Engineer: The site on MutT, a Deinococcus protein annotated for DNA mismatch repair, mixes exposed hydrophobic side chains with charges of both signs. How does a nanobody cover the greasy parts without leaving a charge poorly partnered?

Analyst: We can examine that step by step. All structures and binding outcomes here are computed, and none comes from an experiment.

Engineer: The target sequence is: MQRVRAILIEKDHVALIHREKMLEGAPVQYYVFPGGGIEAGETPEEGVRREILEELGLEIEVSSLFAELHGQSHEGFFVCKVRGGTFGTGQGPEFSGLGNGTYTPVWVPLSRLADLPVLPEAVKTRLLETHF

The starting nanobody is: QVQLVESGGGLVQPRGSLRLSCAASGFDLSNSLMSWYRQAPGKEREMVSTIFFLSGSTNYSDSVKGRFTISRDNAKNTVYLHMNSLKPEDTAVYYCNALSEDLFPWGQGTQVTVSS

In silico complex, binder last:
Amino acid sequence: MQRVRAILIEKDHVALIHREKMLEGAPVQYYVFPGGGIEAGETPEEGVRREILEELGLEIEVSSLFAELHGQSHEGFFVCKVRGGTFGTGQGPEFSGLGNGTYTPVWVPLSRLADLPVLPEAVKTRLLETHF
Amino acid sequence: QVQLVESGGGLVQPRGSLRLSCAASGFDLSNSLMSWYRQAPGKEREMVSTIFFLSGSTNYSDSVKGRFTISRDNAKNTVYLHMNSLKPEDTAVYYCNALSEDLFPWGQGTQVTVSS
């Protein structure tokens, strides 16, 4: 497993990263789950805790594996619970491997997910079919 | 090597039709938002249509709605743009784009010219 992402649900909202960027003069926006690459010597759980603290400013408890994807890299998505911190106070140097543009942590209502460009789509679809 | 290759452009008369293809190689589109953009001379590149490759859910710009149809073939890792009722203002280079978590490839484009 090379990359890890968090599924964080609070009061019928999921924590996502809203990306806005210009690609070849065209404005593009989409949403990704917070997370990133596992560092040398980390377990997957250690990696997701570190990434969420860096990106969101949150301390989390990792509960279970929600999904795995085998695309360009092996990526795990973990159900997490907030234990502390203040949302939006992250200070890591990178919010994802998605390049330039803006990175905005946001709480998105689960009722709106179907209509939003959330990636990867397989994880969005599974999340919409799951009760939390 | 990640690559998108557009094809199917050409010269067409007004009210004519074309089908564009965008074939992906070197990556799997199954979790991507696929898009067609176009760029006329002297203008910025603009969105034409999008499709979620997995679900097939689509969107269209107002300027093409009802005339253009986006579709995909999961087995061929390919997206199509069916263009009907073509107008001179549809003349542009058409580009395919994929949005994945870590990748944002563009194709080299295919020229569509609608004669006046």

Numbering runs sequentially along each chain, with no antibody scheme. The first step puts tyrosine in place of the binder's Asp102, a CDR3 residue salt-bridged to the target's Arg3. What happens?

Analyst: The replacement is predicted to be beneficial, so it enters the parent sequence, the best design so far. Tyrosine packs against the target's Arg3 and hydrogen-bonds to its Arg5 and Glu75. A neutral polar ring may suit this mixed-charge patch better than a carboxylate.

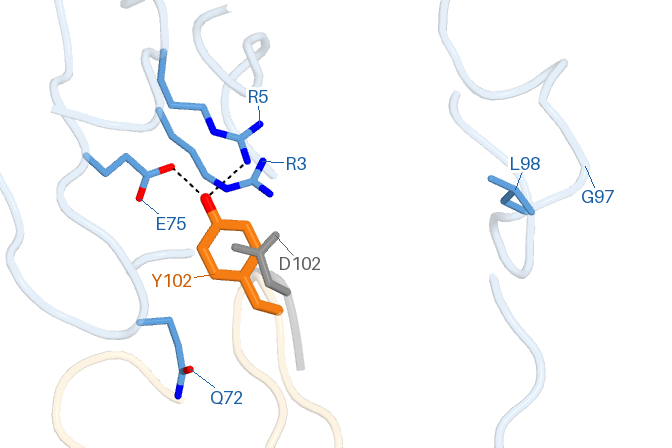
Tyrosine in place of Asp102 near the target's Arg3, Arg5 and Glu75, with the old side chain gray, the new one orange and target residues blue. Each close-up shows one of several predicted models, with close polar atoms joined by dashes; the discussion ignores those that don't recur across predictions.

Engineer: Next door, the binder's Glu101 pairs with the target's Arg5 and rests on Leu119 and Pro120, but lies near the like charge of Glu75. What about serine in its place?

Analyst: It ranks worse, and glutamate stays. Serine only grazes the target's Arg5, Val32, Leu119 and Pro120. In this parent, losing the salt bridge and packing apparently costs more than relieving the repulsion gains.

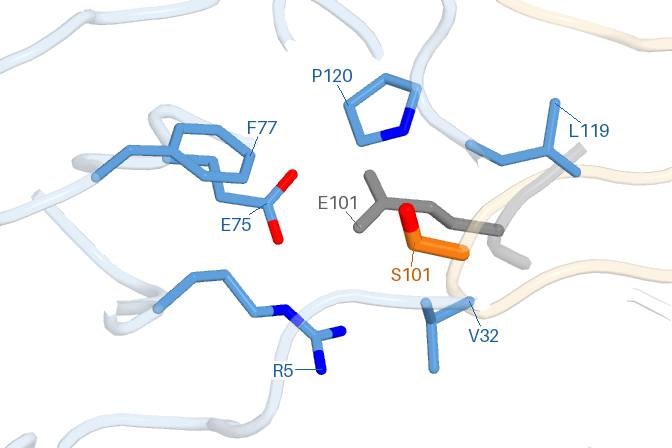
Serine in place of Glu101, with the target's Arg5, Glu75, Leu119 and Pro120.

Engineer: In CDR2, Ser57 has no steady contact with the target. How does lysine in its place fare?

Analyst: It is predicted to strengthen binding and is carried forward. Lysine forms a salt bridge with the target's Asp115 and a hydrogen bond to the backbone of Ala114. Its length probably brings a positive charge to partners that serine cannot reach.

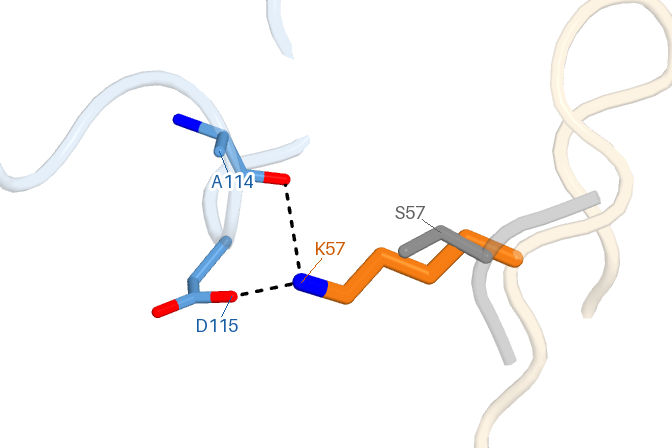
Lysine in place of Ser57, with the target's Ala114 and Asp115.

Engineer: Also in CDR2, Phe52 lies against the target's Pro117 and Glu121. Suppose leucine takes its place?

Analyst: That design is predicted to bind worse, so phenylalanine remains. Leucine touches the same two residues, but the binder's Leu99 loses contact with the target's Leu119. The smaller side chain may change how the neighboring loops settle.

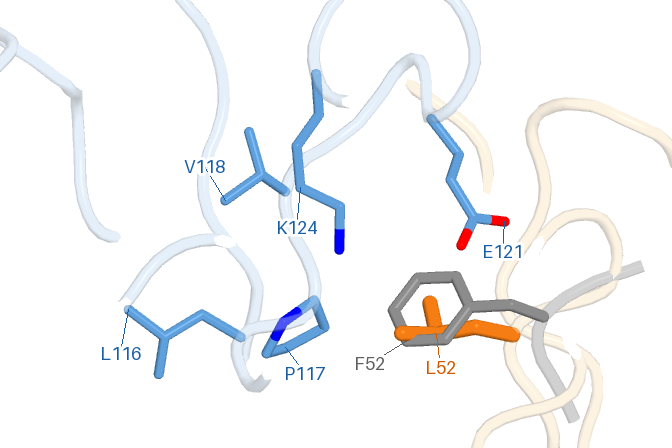
Leucine in place of Phe52, with the target's Pro117 and Glu121.

Engineer: With Lys57 present, Glu101 still bridges to the target's Arg5 and packs on Leu119 and Pro120. What does serine in its place do here?

Analyst: The prediction is deleterious, and the parent sequence stands. Serine makes only glancing contacts, while the binder's Tyr102 trades its hydrogen bond to the target's Glu75 for one to the backbone of Gln72. The lost bridge and packing seem to go uncompensated.

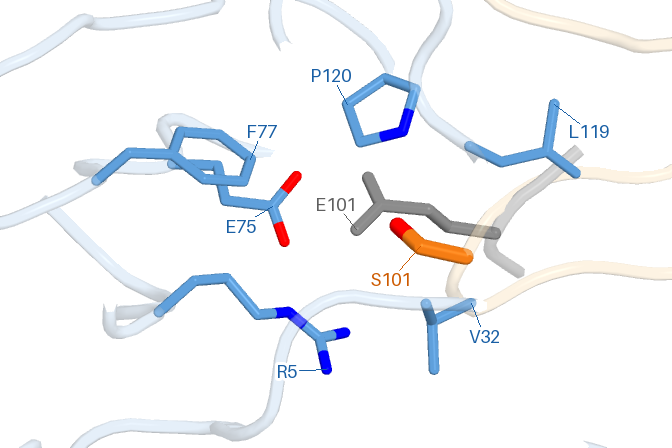
Serine in place of Glu101, with the target's Arg5, Val32, Glu75 and Leu119.

Engineer: Now several binder replacements come together: phenylalanine in place of Ser32, leucine in place of Phe52 and isoleucine in place of Leu99. Ser32, in CDR1, has no steady contact. Phe52 touches the target's Pro117 and Glu121, and Leu99, in CDR3, touches its Val28, Tyr30 and Leu119. How does the set rank?

Analyst: It ranks better, and all three join the parent sequence. Phe32 brushes the target's Leu119, Leu52 keeps the old contacts, and Ile99 packs against the target's Leu23, Val28 and Tyr30. The binder's Leu33 now covers the target's Leu119, though Tyr102 loses its hydrogen bond to the target's Glu75. This looks like a collective hydrophobic repacking. No single replacement can take the credit, and Leu52 alone was unfavorable.

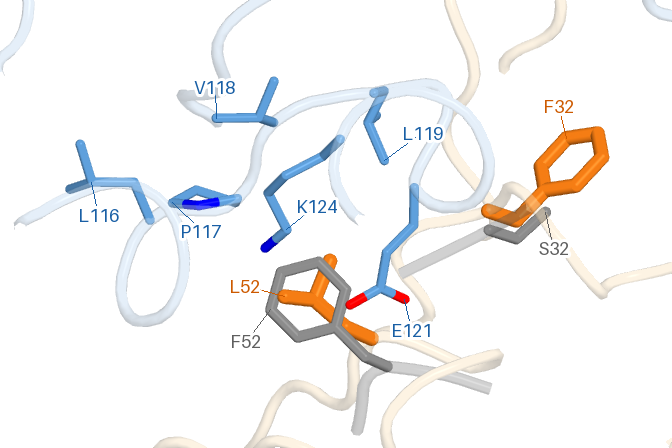
Leucine in place of Phe52 and phenylalanine in place of Ser32, with the target's Pro117, Leu119 and Glu121.

Engineer: In this parent, Glu101 packs against the target's Arg5, Val32, Leu119 and Pro120, with the same salt bridge and the same proximity to Glu75. And serine in its place?

Analyst: Here it is predicted to bind better, and serine is kept. It touches those residues only lightly, while the binder's Tyr102 gains packing on the target's Glu75. Perhaps the repacked interface depends less on glutamate, so removing the repulsion now pays. The contacts don't fully explain the reversal, but the outcome evidently depends on the surrounding sequence.

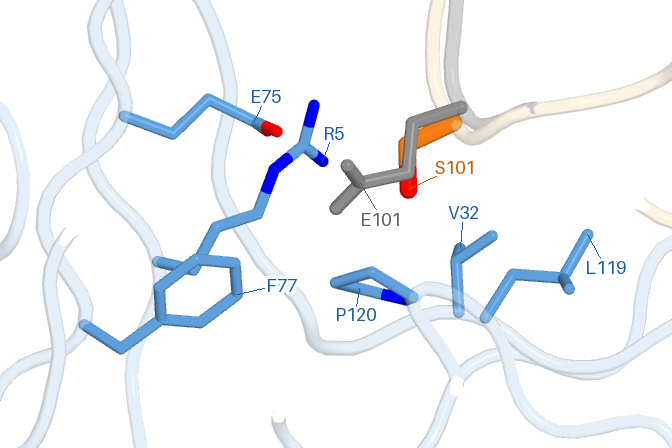
Serine in place of Glu101, with the target's Arg5, Val32, Glu75 and Pro120.

Engineer: So Ser101 only skims the target's Arg5, Val32, Glu75, Leu119 and Pro120. What about tyrosine in its place?

Analyst: It ranks far worse and is dropped. The ring packs against all of those plus the target's Phe77, and hydrogen-bonds to the backbone of Leu119. The binder's Tyr102 gains hydrogen bonds too, but both it and the binder's Val2 lose the target's Gln72. The bulk may push CDR3 out of position despite the added contacts.

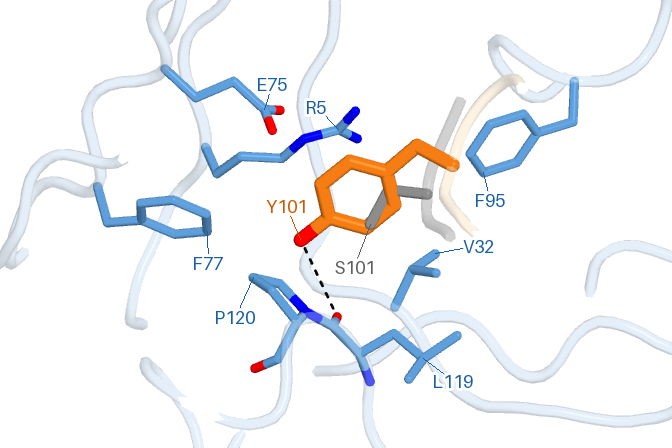
Tyrosine in place of Ser101, with the target's Arg5, Val32, Glu75, Phe77 and Leu119.

Engineer: Leu33 in CDR1 rests on the target's Leu119. How does valine in its place compare?

Analyst: Predicted binding weakens sharply, so leucine stays. Valine still touches the target's Leu119, while the binder's Tyr102 loses its packing on the target's Ser73. Those changes hardly explain so large an effect, though a shorter, beta-branched side chain may fill the space less well.

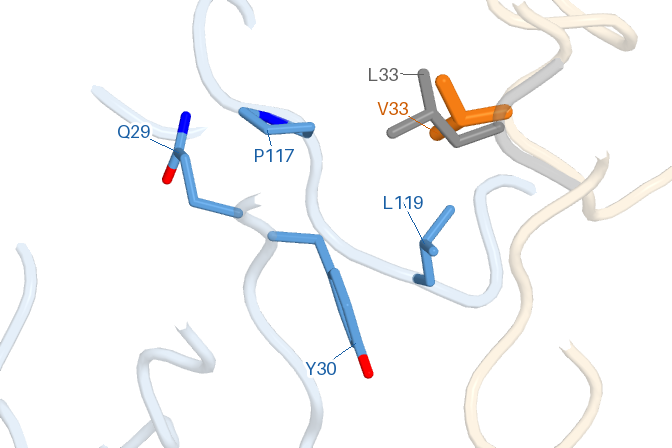
Valine in place of Leu33, with the target's Tyr30, Pro117 and Leu119.

Engineer: The binder's Leu52 sits against the target's Pro117 and Glu121. What does tyrosine in its place do?

Analyst: It is predicted to be strongly deleterious and is not kept. Tyrosine contacts the target's Leu119 and Glu121, leaving Pro117. The binder's Asn31 loses its hydrogen bond to the backbone of the target's Glu121, and the binder's Leu54 stops packing there. Since phenylalanine fitted earlier parents, the hydroxyl or the changed surroundings may be responsible.

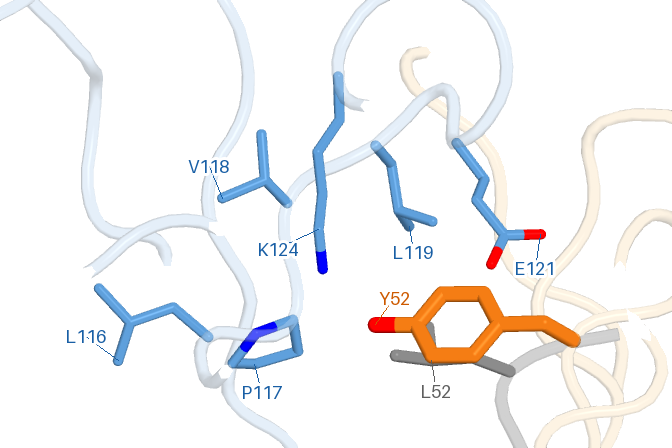
Tyrosine in place of Leu52, with the target's Pro117, Leu119 and Glu121.

Engineer: And serine in place of that same Leu52, on the target's Pro117 and Glu121?

Analyst: This ranks far below the parent sequence, which keeps leucine. The complex has no reliable predicted arrangement, so there are no new contacts to interpret. Taken together, the variants suggest that this position needs a sizable nonpolar side chain.

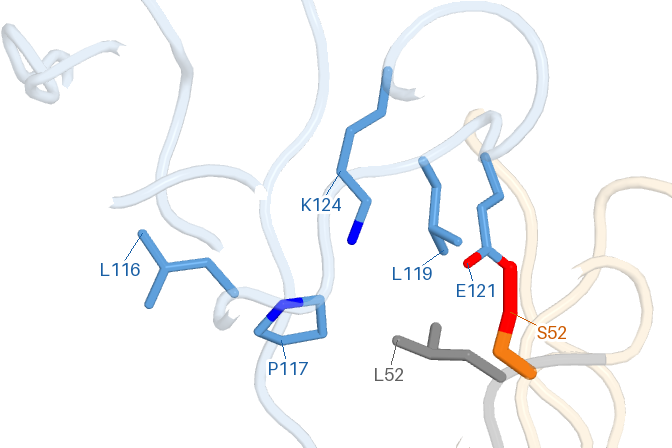
Serine in place of Leu52, with the target's Pro117, Leu119 and Glu121.

Engineer: Asn97, at the base of CDR3, just grazes the target's Leu23. What about aspartate in its place?

Analyst: The design is predicted to bind much worse, and asparagine remains. The binder cannot be placed with confidence. The two residues have nearly the same shape, so a charge in a sheltered spot, or a lost hydrogen-bond donor, is a plausible cause.

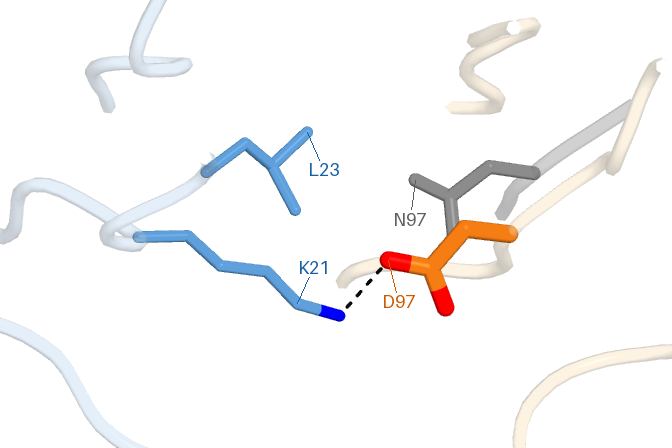
Aspartate in place of Asn97, with the target's Lys21 and Leu23.

Engineer: The binder's Phe32 makes only slight contact with the target's Leu119. Suppose leucine takes its place?

Analyst: The predicted loss is large, so phenylalanine is retained. Leucine grazes the same residue, and the interface contacts offer no explanation. The ring might support the binder's own loops.

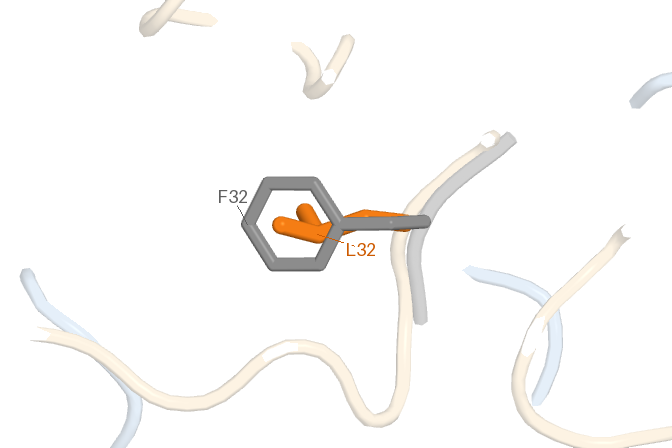
Leucine in place of Phe32, with no target residue near enough to draw.

Engineer: This step combines serine in place of Lys57, aspartate in place of Tyr102 and glutamate in place of Phe104. By now, Lys57 only brushes the target's Ala114 and Asp115, and Phe104, in CDR3, its Lys21 and Tyr30. Tyr102 packs on the target's Arg3, Gln72, Ser73 and Glu75, and hydrogen-bonds to the backbone of Gln72 and Ser73. What is the outcome?

Analyst: The combination ranks far worse, and none of it is kept. Ser57 has no steady contact. Asp102 pairs with the target's Arg3 but sits near its Glu75, while Glu104 pairs with the target's Lys21 and packs on Leu23 and Leu98. The binder's Val2 also loses the target's Gln72. Two salt bridges apparently cannot make up for what is lost, although this step cannot apportion the blame.

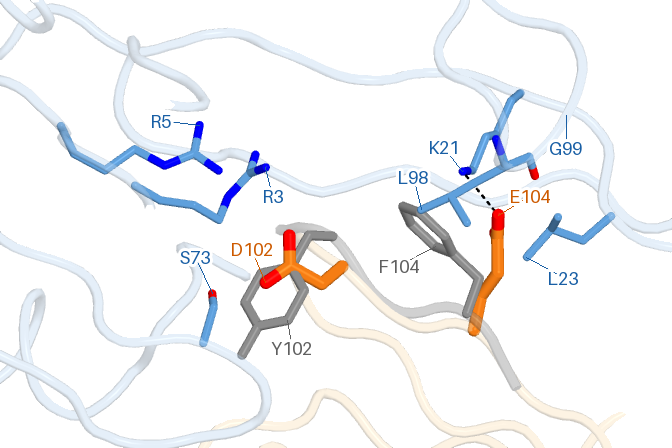
Aspartate in place of Tyr102 and glutamate in place of Phe104, with the target's Arg3, Lys21, Leu23 and Ser73.

Engineer: What about only glutamate in place of Phe104, with its light contacts to the target's Lys21 and Tyr30?

Analyst: That is predicted to be neutral, and the parent sequence is unchanged. Glutamate forms the salt bridge with the target's Lys21, which may just offset burying a charge or losing the ring. The previous loss therefore probably involves the reversions at 57 and 102.

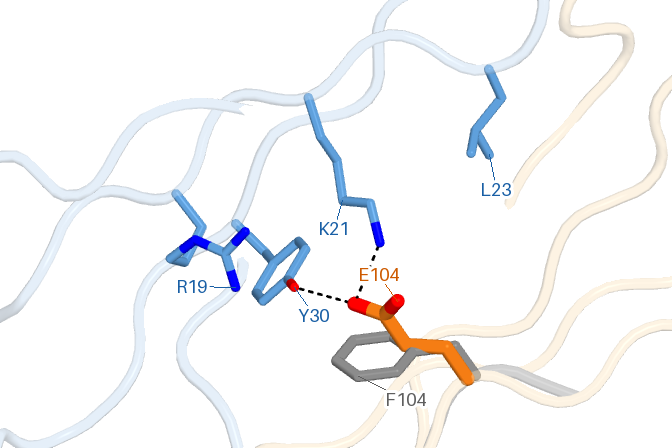
Glutamate in place of Phe104, with the target's Lys21, Leu23 and Tyr30.

Engineer: Ser100 in CDR3 lightly touches the target's Tyr30 and Leu119. How does methionine in its place fare?

Analyst: It is predicted to weaken binding, so serine stays. Methionine merely skims the target's Glu75, Leu119 and Pro120, although the binder's Ser101 gains a hydrogen bond to the target's Arg5. The longer side chain seems to find no snug place to pack.

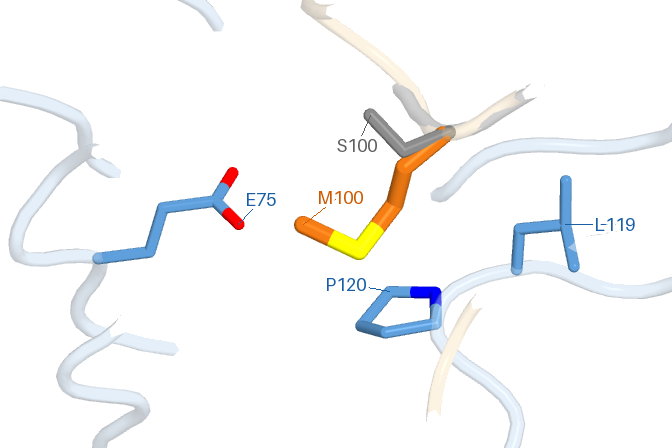
Methionine in place of Ser100, with the target's Glu75, Leu119 and Pro120.

Engineer: Which design ranks best overall?

Analyst: The one carrying Phe32, Leu52, Lys57, Ile99, Ser101 and Tyr102. It ranks far better than the start, and its interface is predicted with confidence.

Its sequence is: QVQLVESGGGLVQPRGSLRLSCAASGFDLSNFLMSWYRQAPGKEREMVSTILFLSGKTNYSDSVKGRFTISRDNAKNTVYLHMNSLKPEDTAVYYCNAISSYLFPWGQGTQVTVSS

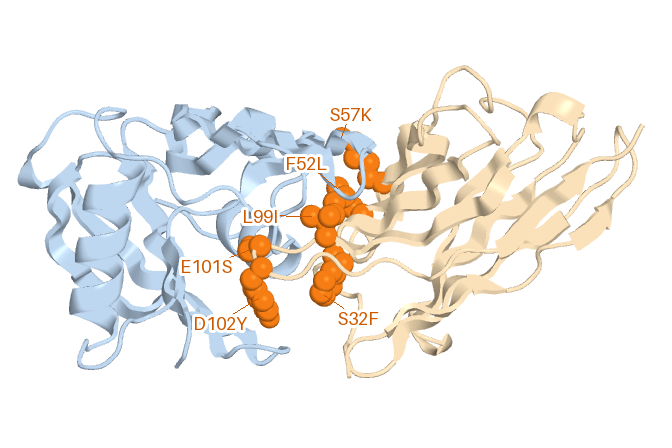
The final complex, with the target pale blue, the binder pale orange and side chains that differ from the start as orange spheres.

Engineer: What does this target want from a binder?

Analyst: The predictions favor hydrophobic cover, with the binder's Leu33 on the target's Leu119, Leu52 on its Pro117, and Ile99 on its Leu23, Val28 and Tyr30. Framework residues Tyr37, Arg45 and Trp106 extend that cover across the target's Leu23, Glu24 and Ala26. The binder's Asn31, Leu54 and Ser55 supply hydrogen bonds around the target's Glu121. Tyrosine suits binder position 102, spanning the target's Arg3, Gln72, Ser73 and Glu75, while the binder's Val2, Phe27 and Leu103 also meet Gln72.

Within the binder, the predictions favor phenylalanine at 32 and lysine at 57, though both end up with faint contacts. Serine suits 100, and suits 101 only after the repacking at 32, 52 and 99. Position 104 tolerates phenylalanine or glutamate. They disfavor bulk at 100 or 101, a shorter side chain at 33, serine or tyrosine at 52, and aspartate at 97 or 102.